Designing a minibinder against peptidyl-prolyl cis-trans isomerase C

The target is peptidyl-prolyl cis-trans isomerase C from an unclassified Candidatus Sumerlaeota organism.

Target sequence: MANEVHAFHILVPTEAKALELKSSIEKDGEKFARVAKRNSTCPSSAKGGELGWFSKGQMVPEFETAAFNGEVGKVLGPVKTQFGYHLILVDEVR

Starting binder sequence: SEEELDEEIAELEAELSEEERRLALRIARAIERKVRRQARRERRSSRERVDELVNRYWFIELAKYNANLSEAAMKFLSRLMIKAAKKIAQ

Folding the sequences together gives this model.
């Protein structure tokens, strides 16, 4: 079981928007970082959605569950939290 | 650029009600205070570390305020925190 994950995310207000962006990354070849810079409402958008390393207990539960159980390298989500809908990309675990 | 960020902040601010603007500024100050305190405790104020702390306290502080902020207010707050992170990092 991983102790920490390194992840990126995109936060948008609606599931429909999250699904649209997921399709643009998976089907149209858009880069996750570019999509995050253009669309995410979080300060991490400035760095392509990069959140850095985090352990359990440091993020909201729904996000944490998806990030720690998800496949590395796959765009995860949409994940609903009290803030909206997240797409998540875990690129490394340790 | 810094000028583009300032222009974006001004445009977003113009879309906000006075109530939303005041709330976003209050949250921004709370986040900045927590980030500065933690960076000082860790003796780590690199840009990368400050950005990580901003991301962490962003979610913590928004949850406390039961933030029903509009998309414009969320972006305004976000841009304020990007600007603050640059100031904090040394």
């Amino acid at each position: 079981m991983a102790n920490e994950v390194h992840a990126f995310h995109i936060l948008v207000p609606t599931e429909a928007k999250a699904l649209e962006l997921k399709s643009s990354i998976e089907k149209d070849g858009e880069k996750f970082a570019r999509v995050a810079k253009r669309n995410s409402t979080c300060p991490s958008s400035a760095k392509g959605g990069e959140l850095g390393w985090f352990s359990k207990g440091q993020m909201v539960p729904e996000f944490e569950t998806a990030a720690f159980n998800g496949e590395v390298g796959k765009v995860l989500g949409p994940v609903k939290t009290q803030f909206g809908y997240h797409l998540i990309l875990v690129d490394e675990v340790r | 650029s810094e000028e583009e960020l300032d222009e974006e902040i001004a445009e977003l601010e113009a879309e906000l009600s006075e109530e939303e603007r005041r709330l976003a500024l209050r949250i921004a100050r709370a986040i900045e205070r927590k980030v500065r305190r933690q960076a000082r405790r860790e003796r780590r104020s690199s840009r990368e570390r400050v950005d990580e702390l901003v991301n962490r306290y962003w979610f913590i502080e928004l949850a406390k305020y039961n933030a029903n902020l509009s998309e414009a207010a969320m972006k305004f707050l976000s841009r304020l925190m990007i600007k603050a992170a640059k100031k904090i990092a040394q």

All structures and changes in binding described here are predictions, and none has been measured.

What happens when the binder takes N55I and W58V, both in its third helix? Predicted affinity falls sharply, and the starting design stays. Asn55 had hydrogen-bonded to the backbone of target Glu50 and touched Leu51, while Trp58 covered target Cys42 and Pro43. The variant cannot be placed reliably on the target. Isoleucine has no hydrogen-bonding side chain and valine is much smaller than tryptophan, so either loss could be responsible.

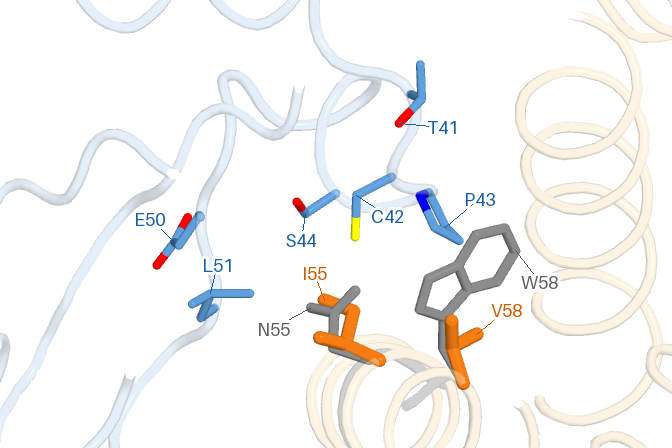
N55I and W58V near target Cys42, Pro43, Glu50 and Leu51, with old side chains gray, new ones orange and target residues blue. The close-ups each come from a single predicted structure, whose polar contacts are dashed; only those that persist from model to model count as bonds in the text.

How does the starting design fare with F59L, E71M and I82Y? The combination is predicted to be very damaging and is dropped. Binder Phe59 sat among target His9, Cys42, Met59, Phe83 and His86, with Glu71 against target Pro13 and Ile82 against Pro43 and Ala46. No dependable bound structure emerges. Leucine may fill that largely aromatic pocket poorly, though the other changes could also be at fault.

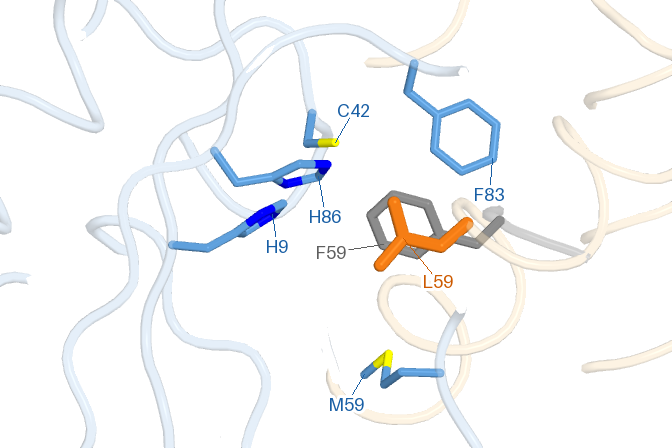
F59L among target His9, Cys42, Met59, Phe83 and His86.

What about the larger side chains of E52Y, F59W and S78L? They are predicted to impair binding severely, so none is kept. Binder Glu52 lay against target Gly52, and Ser78, in the fourth helix, nestled against target Cys42 and Pro43, hydrogen-bonding to the Cys42 backbone. The new arrangement is uncertain, but crowding at these sites or in the pocket around binder Phe59 is plausible.

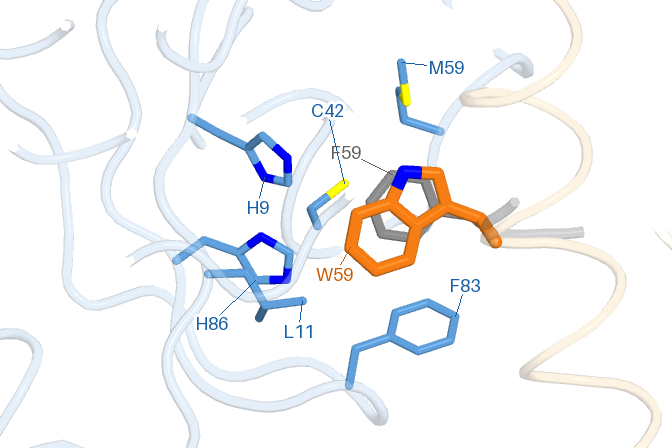
F59W with target His9, Leu11, Cys42, Met59, Phe83 and His86.

What do R56F and M74I do to the starting design? The pair is predicted to be deleterious and is set aside. Binder Phe56 rests on target Gln58, which arginine only grazed, while Ile74 loses methionine's faint contact with target Thr41. Binder Ser78 gains a hydrogen bond to the Thr41 backbone, but Phe59 parts from target Cys42. This mixed exchange offers no clear cause.

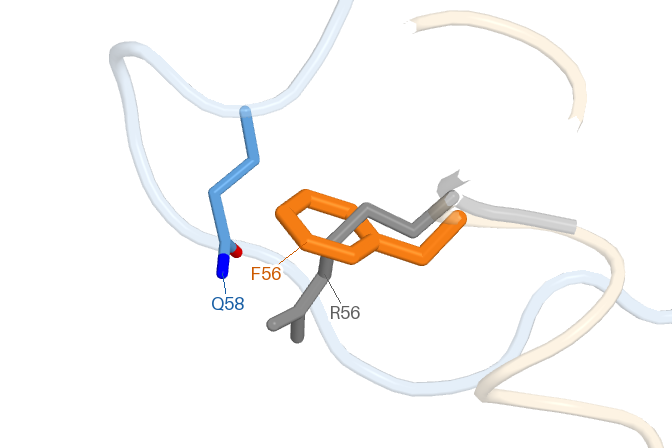
R56F beside target Gln58.

How does the binder respond to S78K, I82K and I88L in its fourth helix? Predicted affinity drops steeply, and the starting design remains the best so far. Binder Ile88 had no lasting target contact, but Ser78 and Ile82 both met target Pro43. The variant has no trustworthy placement, perhaps because long, charged lysines suit a close, nonpolar contact with a proline ring poorly.

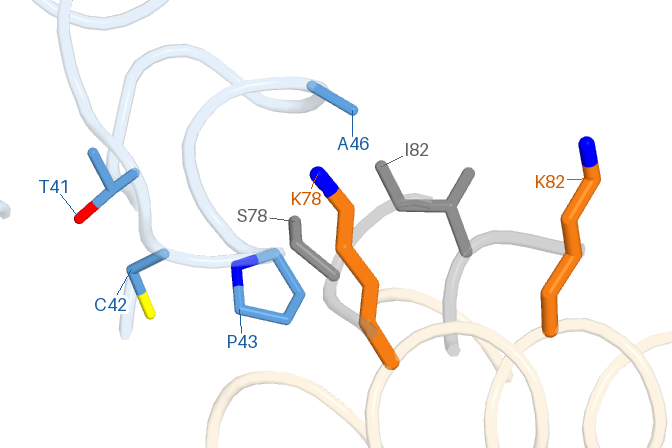
S78K and I82K near target Thr41, Cys42, Pro43 and Ala46.

What follows from D51V, W58Y and E71N? This step is predicted to be strongly deleterious and is discarded. Binder Asp51 formed a salt bridge with target Lys47, which valine cannot do. Tyrosine puts a hydroxyl where binder Trp58 met target Cys42 and Pro43, and asparagine shortens the side chain that reached target Pro13. With the complex too uncertain to inspect, these effects cannot be separated.

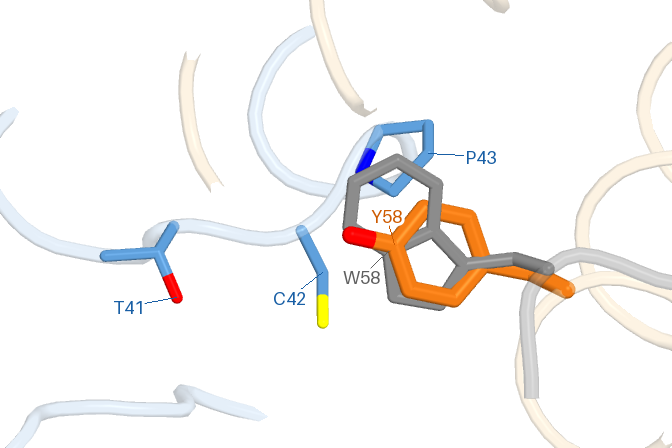
W58Y near target Thr41, Cys42 and Pro43.

Where do R22E, K75R and S78A take the starting design? They are predicted to improve binding, and all three enter the best design so far. Binder Lys75 simply leaned on target Thr41; arginine keeps that contact and hydrogen-bonds to the backbone of target Asn39 and Ser40. Its guanidinium group is well suited to reaching several carbonyl oxygens, which may explain the gain. Binder Ala78 gives up serine's hydrogen bond yet still fits against target Cys42 and Pro43. Binder position 22 stays off the interface.

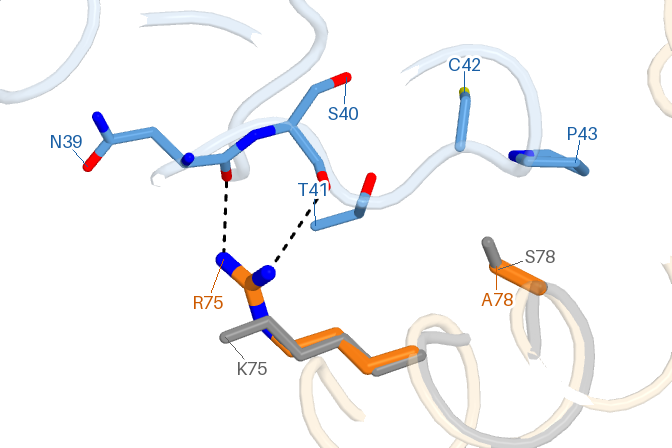
S78A and K75R along target Asn39, Ser40, Thr41, Cys42 and Pro43.

What if L62R and A78G are added to this design? They are predicted to be highly damaging and are not retained. Binder Arg62 still meets target Phe83, as leucine did, but brings a charge to a hydrophobic contact. Gly78 loses target Cys42 and only skims Thr41 and Pro43. Binder Met74 settles against Thr41, while Arg75 loses its bond to target Ser40. Glycine may both leave a gap and loosen the helix.

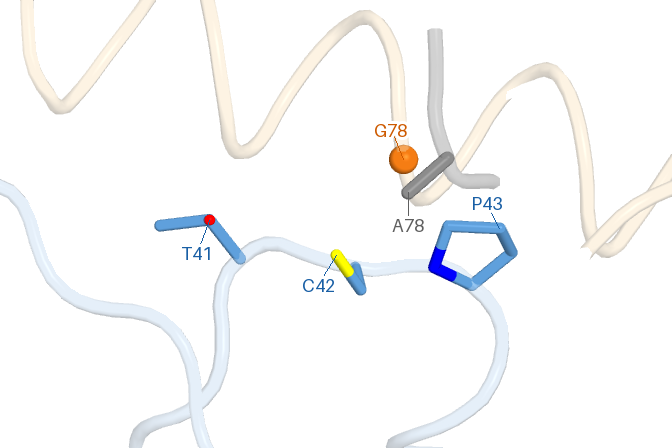
A78G facing target Thr41, Cys42 and Pro43.

How do D51E, N55D and F59Y compare with the best design so far? Predicted affinity falls a long way, so they are left behind. The salt bridge to target Lys47 passes from binder position 51 to Asp55, which lacks asparagine's contacts with target Glu50 and Leu51. Binder Tyr59 keeps target His9, Phe83 and His86 but loses Cys42 and Met59, possibly because its hydroxyl shifts the ring. The bond from binder Arg75 to target Ser40 also disappears.

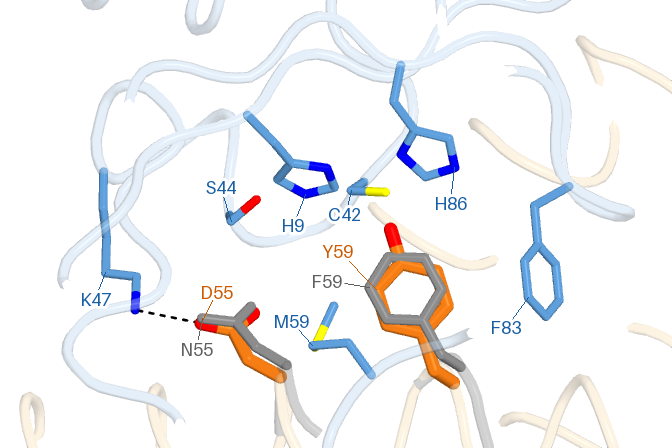
F59Y and N55D with target His9, Cys42, Lys47, Met59, Phe83 and His86.

What comes of pairing R56I with W58F? The pair is predicted to be beneficial and joins the best design so far. Binder Ile56 makes fuller contact with target Gln58 than arginine did, and Phe58 holds target Pro43 while releasing Cys42. Binder Glu52 now hydrogen-bonds to the backbone of target Trp53, Phe59 reaches target Leu11, and Glu71 reaches target Thr41, although Arg75 loses its bond to Ser40. The smaller ring may let the third helix seat better, but neither change is tested alone.

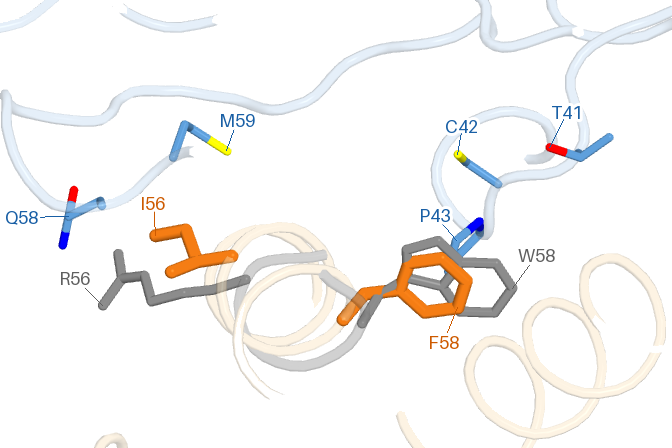
W58F and R56I near target Cys42, Pro43, Gln58 and Met59.

What is the effect of adding L12Y, E19R and I60K? Predicted affinity rises, and all three are carried forward. Binder positions 12 and 19, in the first and second helices, make no lasting target contact before or after. Lys60 lies against target Gln58, which isoleucine hardly reached; a long, polar-tipped side chain plausibly suits that neighbor. Binder Arg75 regains its bond to target Ser40, while Glu71 leaves Thr41. The distant changes may also contribute indirectly.

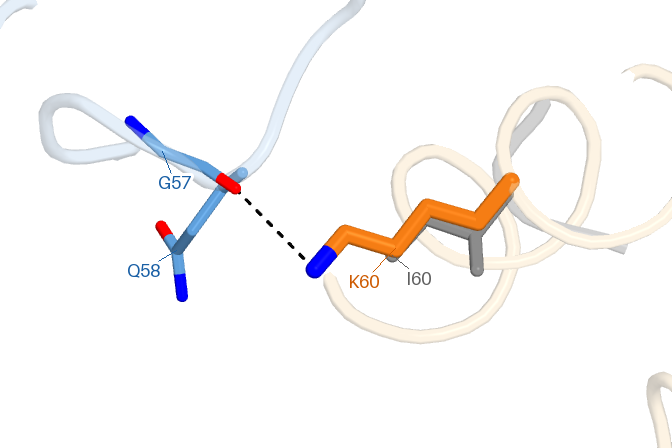
I60K beside target Gly57 and Gln58.

What happens with R41K, K60I and R75K? They are predicted to impair binding, and the best design so far stands. Binder position 41 is away from the interface either way. Ile60 retreats to a glancing contact with target Gln58, and Lys75 keeps target Thr41 but loses the backbone bonds to Asn39 and Ser40. Both reversals undo contacts gained earlier, so both may matter.

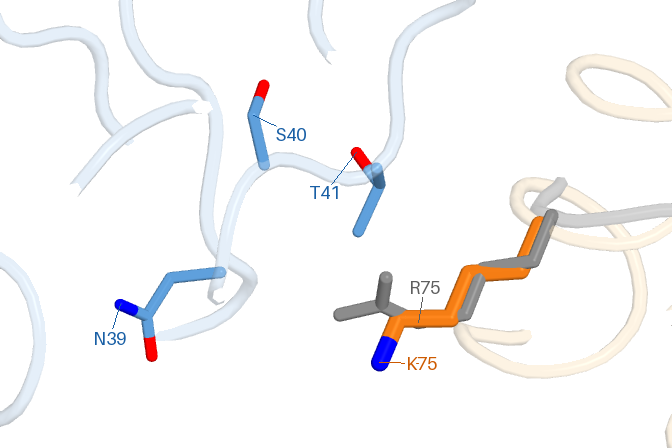
R75K beside target Asn39, Ser40 and Thr41.

How does the design take the smaller side chains of F58V and I82A? They are predicted to be very deleterious and are rejected. Binder Val58 still touches target Pro43, but Ala82 reaches neither Pro43 nor Ala46, and binder Val54 also slips off the proline. Binder Phe59 trades target Leu11 for Met59, and Glu71 trades target Pro13 for Thr41. Thinning the hydrophobic cover around Pro43 appears to shift the whole interface.

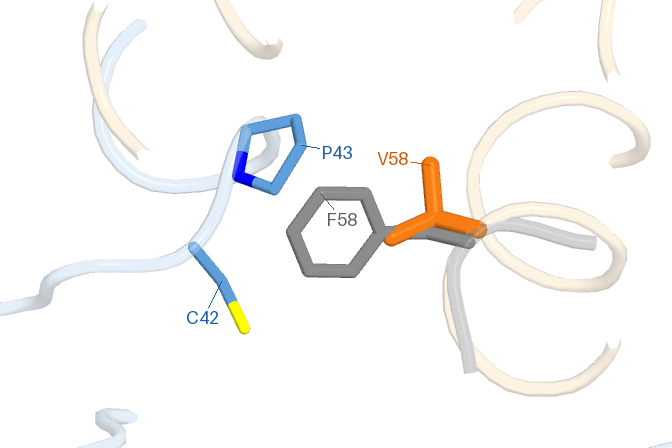
F58V against target Cys42 and Pro43.

What do I56V, F58R and R75K bring? Binding is predicted to be greatly impaired, so the step is abandoned. No reliable complex is obtained. Valine shortens the binder side chain that met target Gln58, arginine replaces the ring on target Pro43 with a charged group, and lysine removes the guanidinium that bonded to target Asn39 and Ser40. Any of these could contribute.

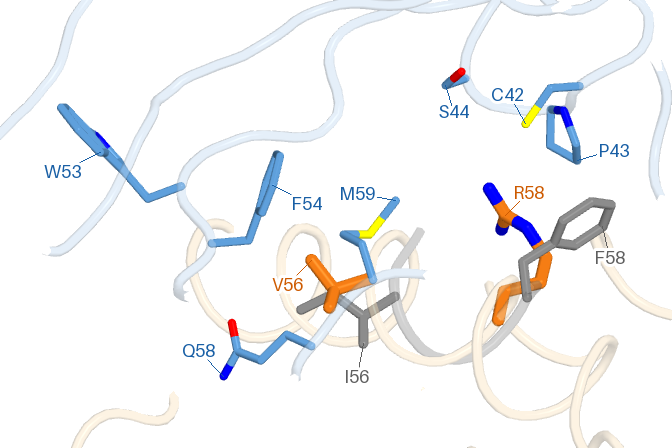
I56V and F58R with target Cys42, Pro43, Trp53, Gln58 and Met59.

What is the result of E52L with A78S? The pair is predicted to be roughly neutral, and the best design so far is unchanged. Binder Leu52 loses the bond to target Trp53 and only brushes that region. Ser78 keeps target Cys42 and Pro43 and bonds to the Thr41 backbone. Binder Asn55 switches its backbone partner from target Glu50 to Ser44, Ile56 gains target Met59, and Lys60 loses target Gln58. Gains and losses may simply cancel.

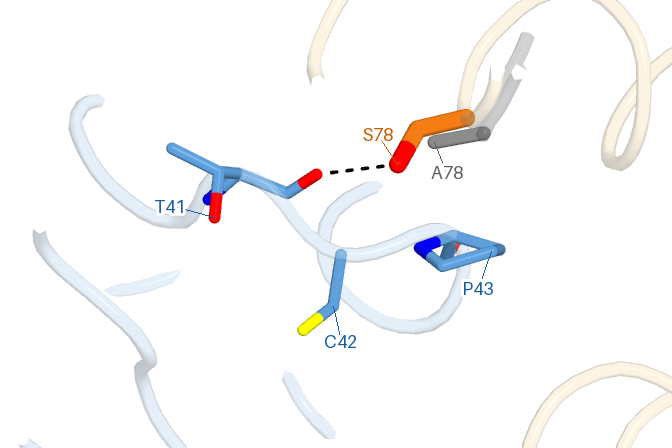
A78S beside target Thr41, Cys42 and Pro43.

How do E52I, V54S and R79E fare? Predicted affinity falls markedly, and none is adopted. Binder Ile52 stays against target Gly52 without the bond to Trp53. Ser54 loses target Pro43, and Glu79 loses arginine's light touch on target Cys42 and Ser45. Binder Phe58 gains Cys42, while Arg75 lets go of target Ser40. Since the previous step also lost the Trp53 bond at no predicted net cost, uncovering Pro43 is the likelier explanation.

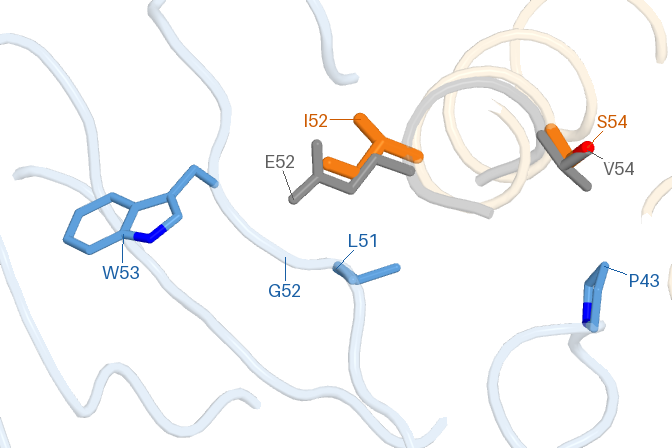
E52I and V54S near target Pro43, Leu51, Gly52 and Trp53.

What about M74R and M81L in the fourth helix? They are predicted to be severely damaging and are not kept. Binder Met74 only grazed target Leu11 and Thr41, whereas arginine rests on target Phe83 and bonds to its backbone. Leu81 preserves the contact with target Pro43, and binder Phe58 gains Cys42. These contacts do not explain the loss, a reminder that more contacts need not mean better predicted binding.

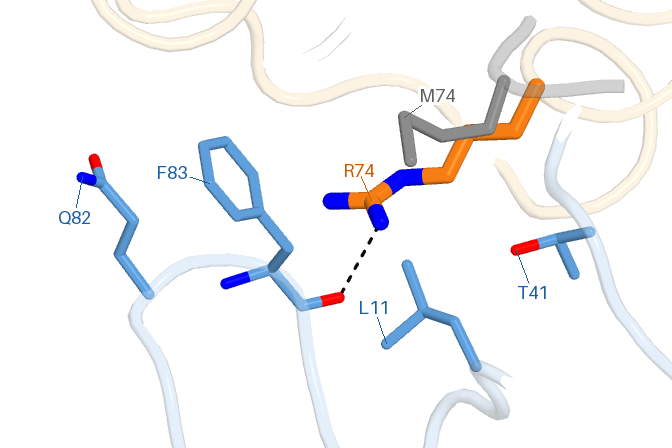
M74R among target Leu11, Thr41, Gln82 and Phe83.

What happens when D6E, E52Q and R75K come together? The step is predicted to be deleterious, leaving the best design so far in place. Binder position 6 remains off the interface. Gln52 loses the bond to target Trp53 and only skirts Leu51, Gly52 and Trp53. Lys75 again keeps target Thr41 without bonding to Asn39 or Ser40. Binder Phe58 picks up target Cys42, apparently too little to compensate.

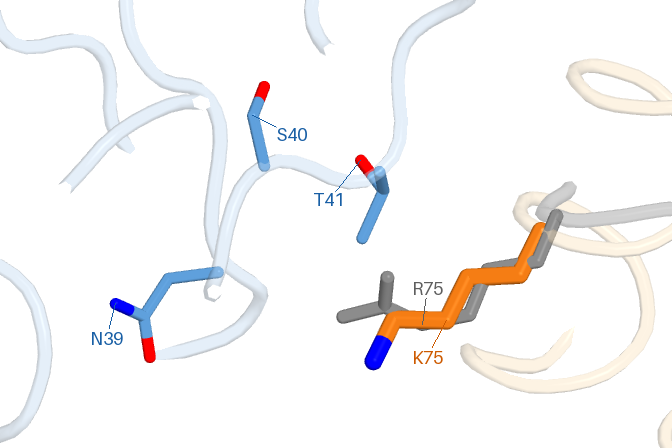
R75K with target Asn39, Ser40 and Thr41.

And what do E52Q and R75K do on their own? Predicted affinity falls here too, so D6E is not needed for the decline, and the pair is dropped. Binder Gln52 now keeps the bond to target Trp53, though not the Gly52 contact, and Phe58 again gains target Cys42. Lys75 still lacks the bonds to target Asn39 and Ser40. That recurring loss points to R75K, although it is never tried alone.

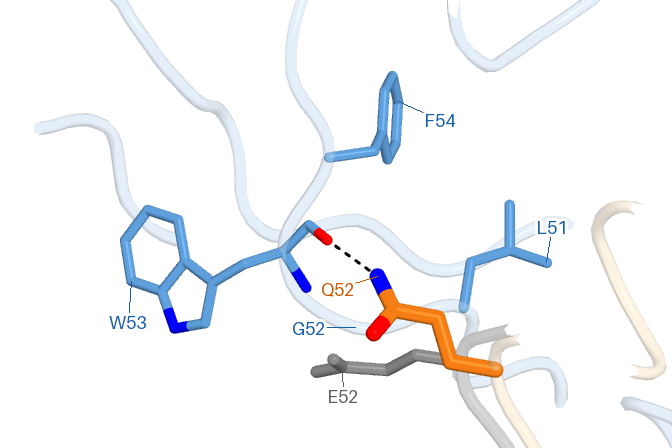
E52Q beside target Leu51, Gly52, Trp53 and Phe54.

The best design overall carries L12Y, E19R, R22E, R56I, W58F, I60K, K75R and S78A. It is predicted to bind far better than the starting design, with a confidently modelled interface.

Final binder sequence: SEEELDEEIAEYEAELSERERELALRIARAIERKVRRQARRERRSSRERVDELVNIYFFKELAKYNANLSEAAMRFLARLMIKAAKKIAQ

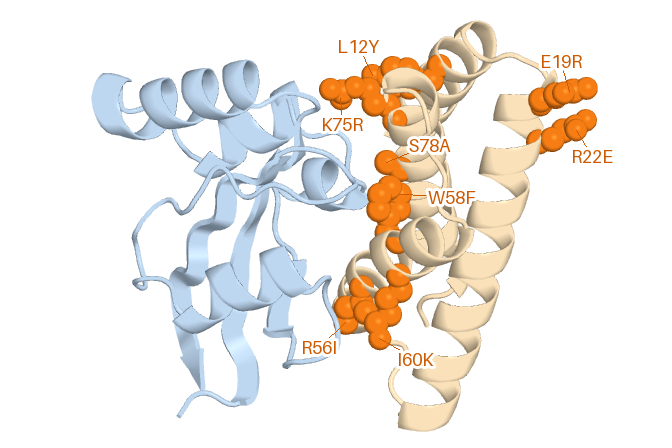
The final complex, with the target pale blue, the binder pale orange and side chains that differ from the start as orange spheres.

The predictions favor a binder that surrounds target Pro43 with nonpolar side chains from its third and fourth helices: Val54, Phe58, Met81 and Ile82, with a small alanine or serine at position 78. They favor phenylalanine at binder position 59, in the pocket formed by target His9, Leu11, Cys42, Phe83 and His86, and Leu62 against target Phe83.

Around this core, the preferred polar contacts are binder Arg75 to the backbone of target Asn39 and Ser40, Asn55 to the backbone of target Glu50, and Asp51 to target Lys47. Binder Ile56 and Lys60 meet target Gln58, and Glu71 meets target Pro13. Binder Glu52 bonds to the backbone of target Trp53, though that bond appears dispensable.

The predictions discourage charged residues or lost hydrophobic cover around target Pro43 and, on the binder, glycine or bulky residues at position 78, replacements for Phe59, and lysine in place of Arg75. Because every step combines changes, each single-position preference remains an inference.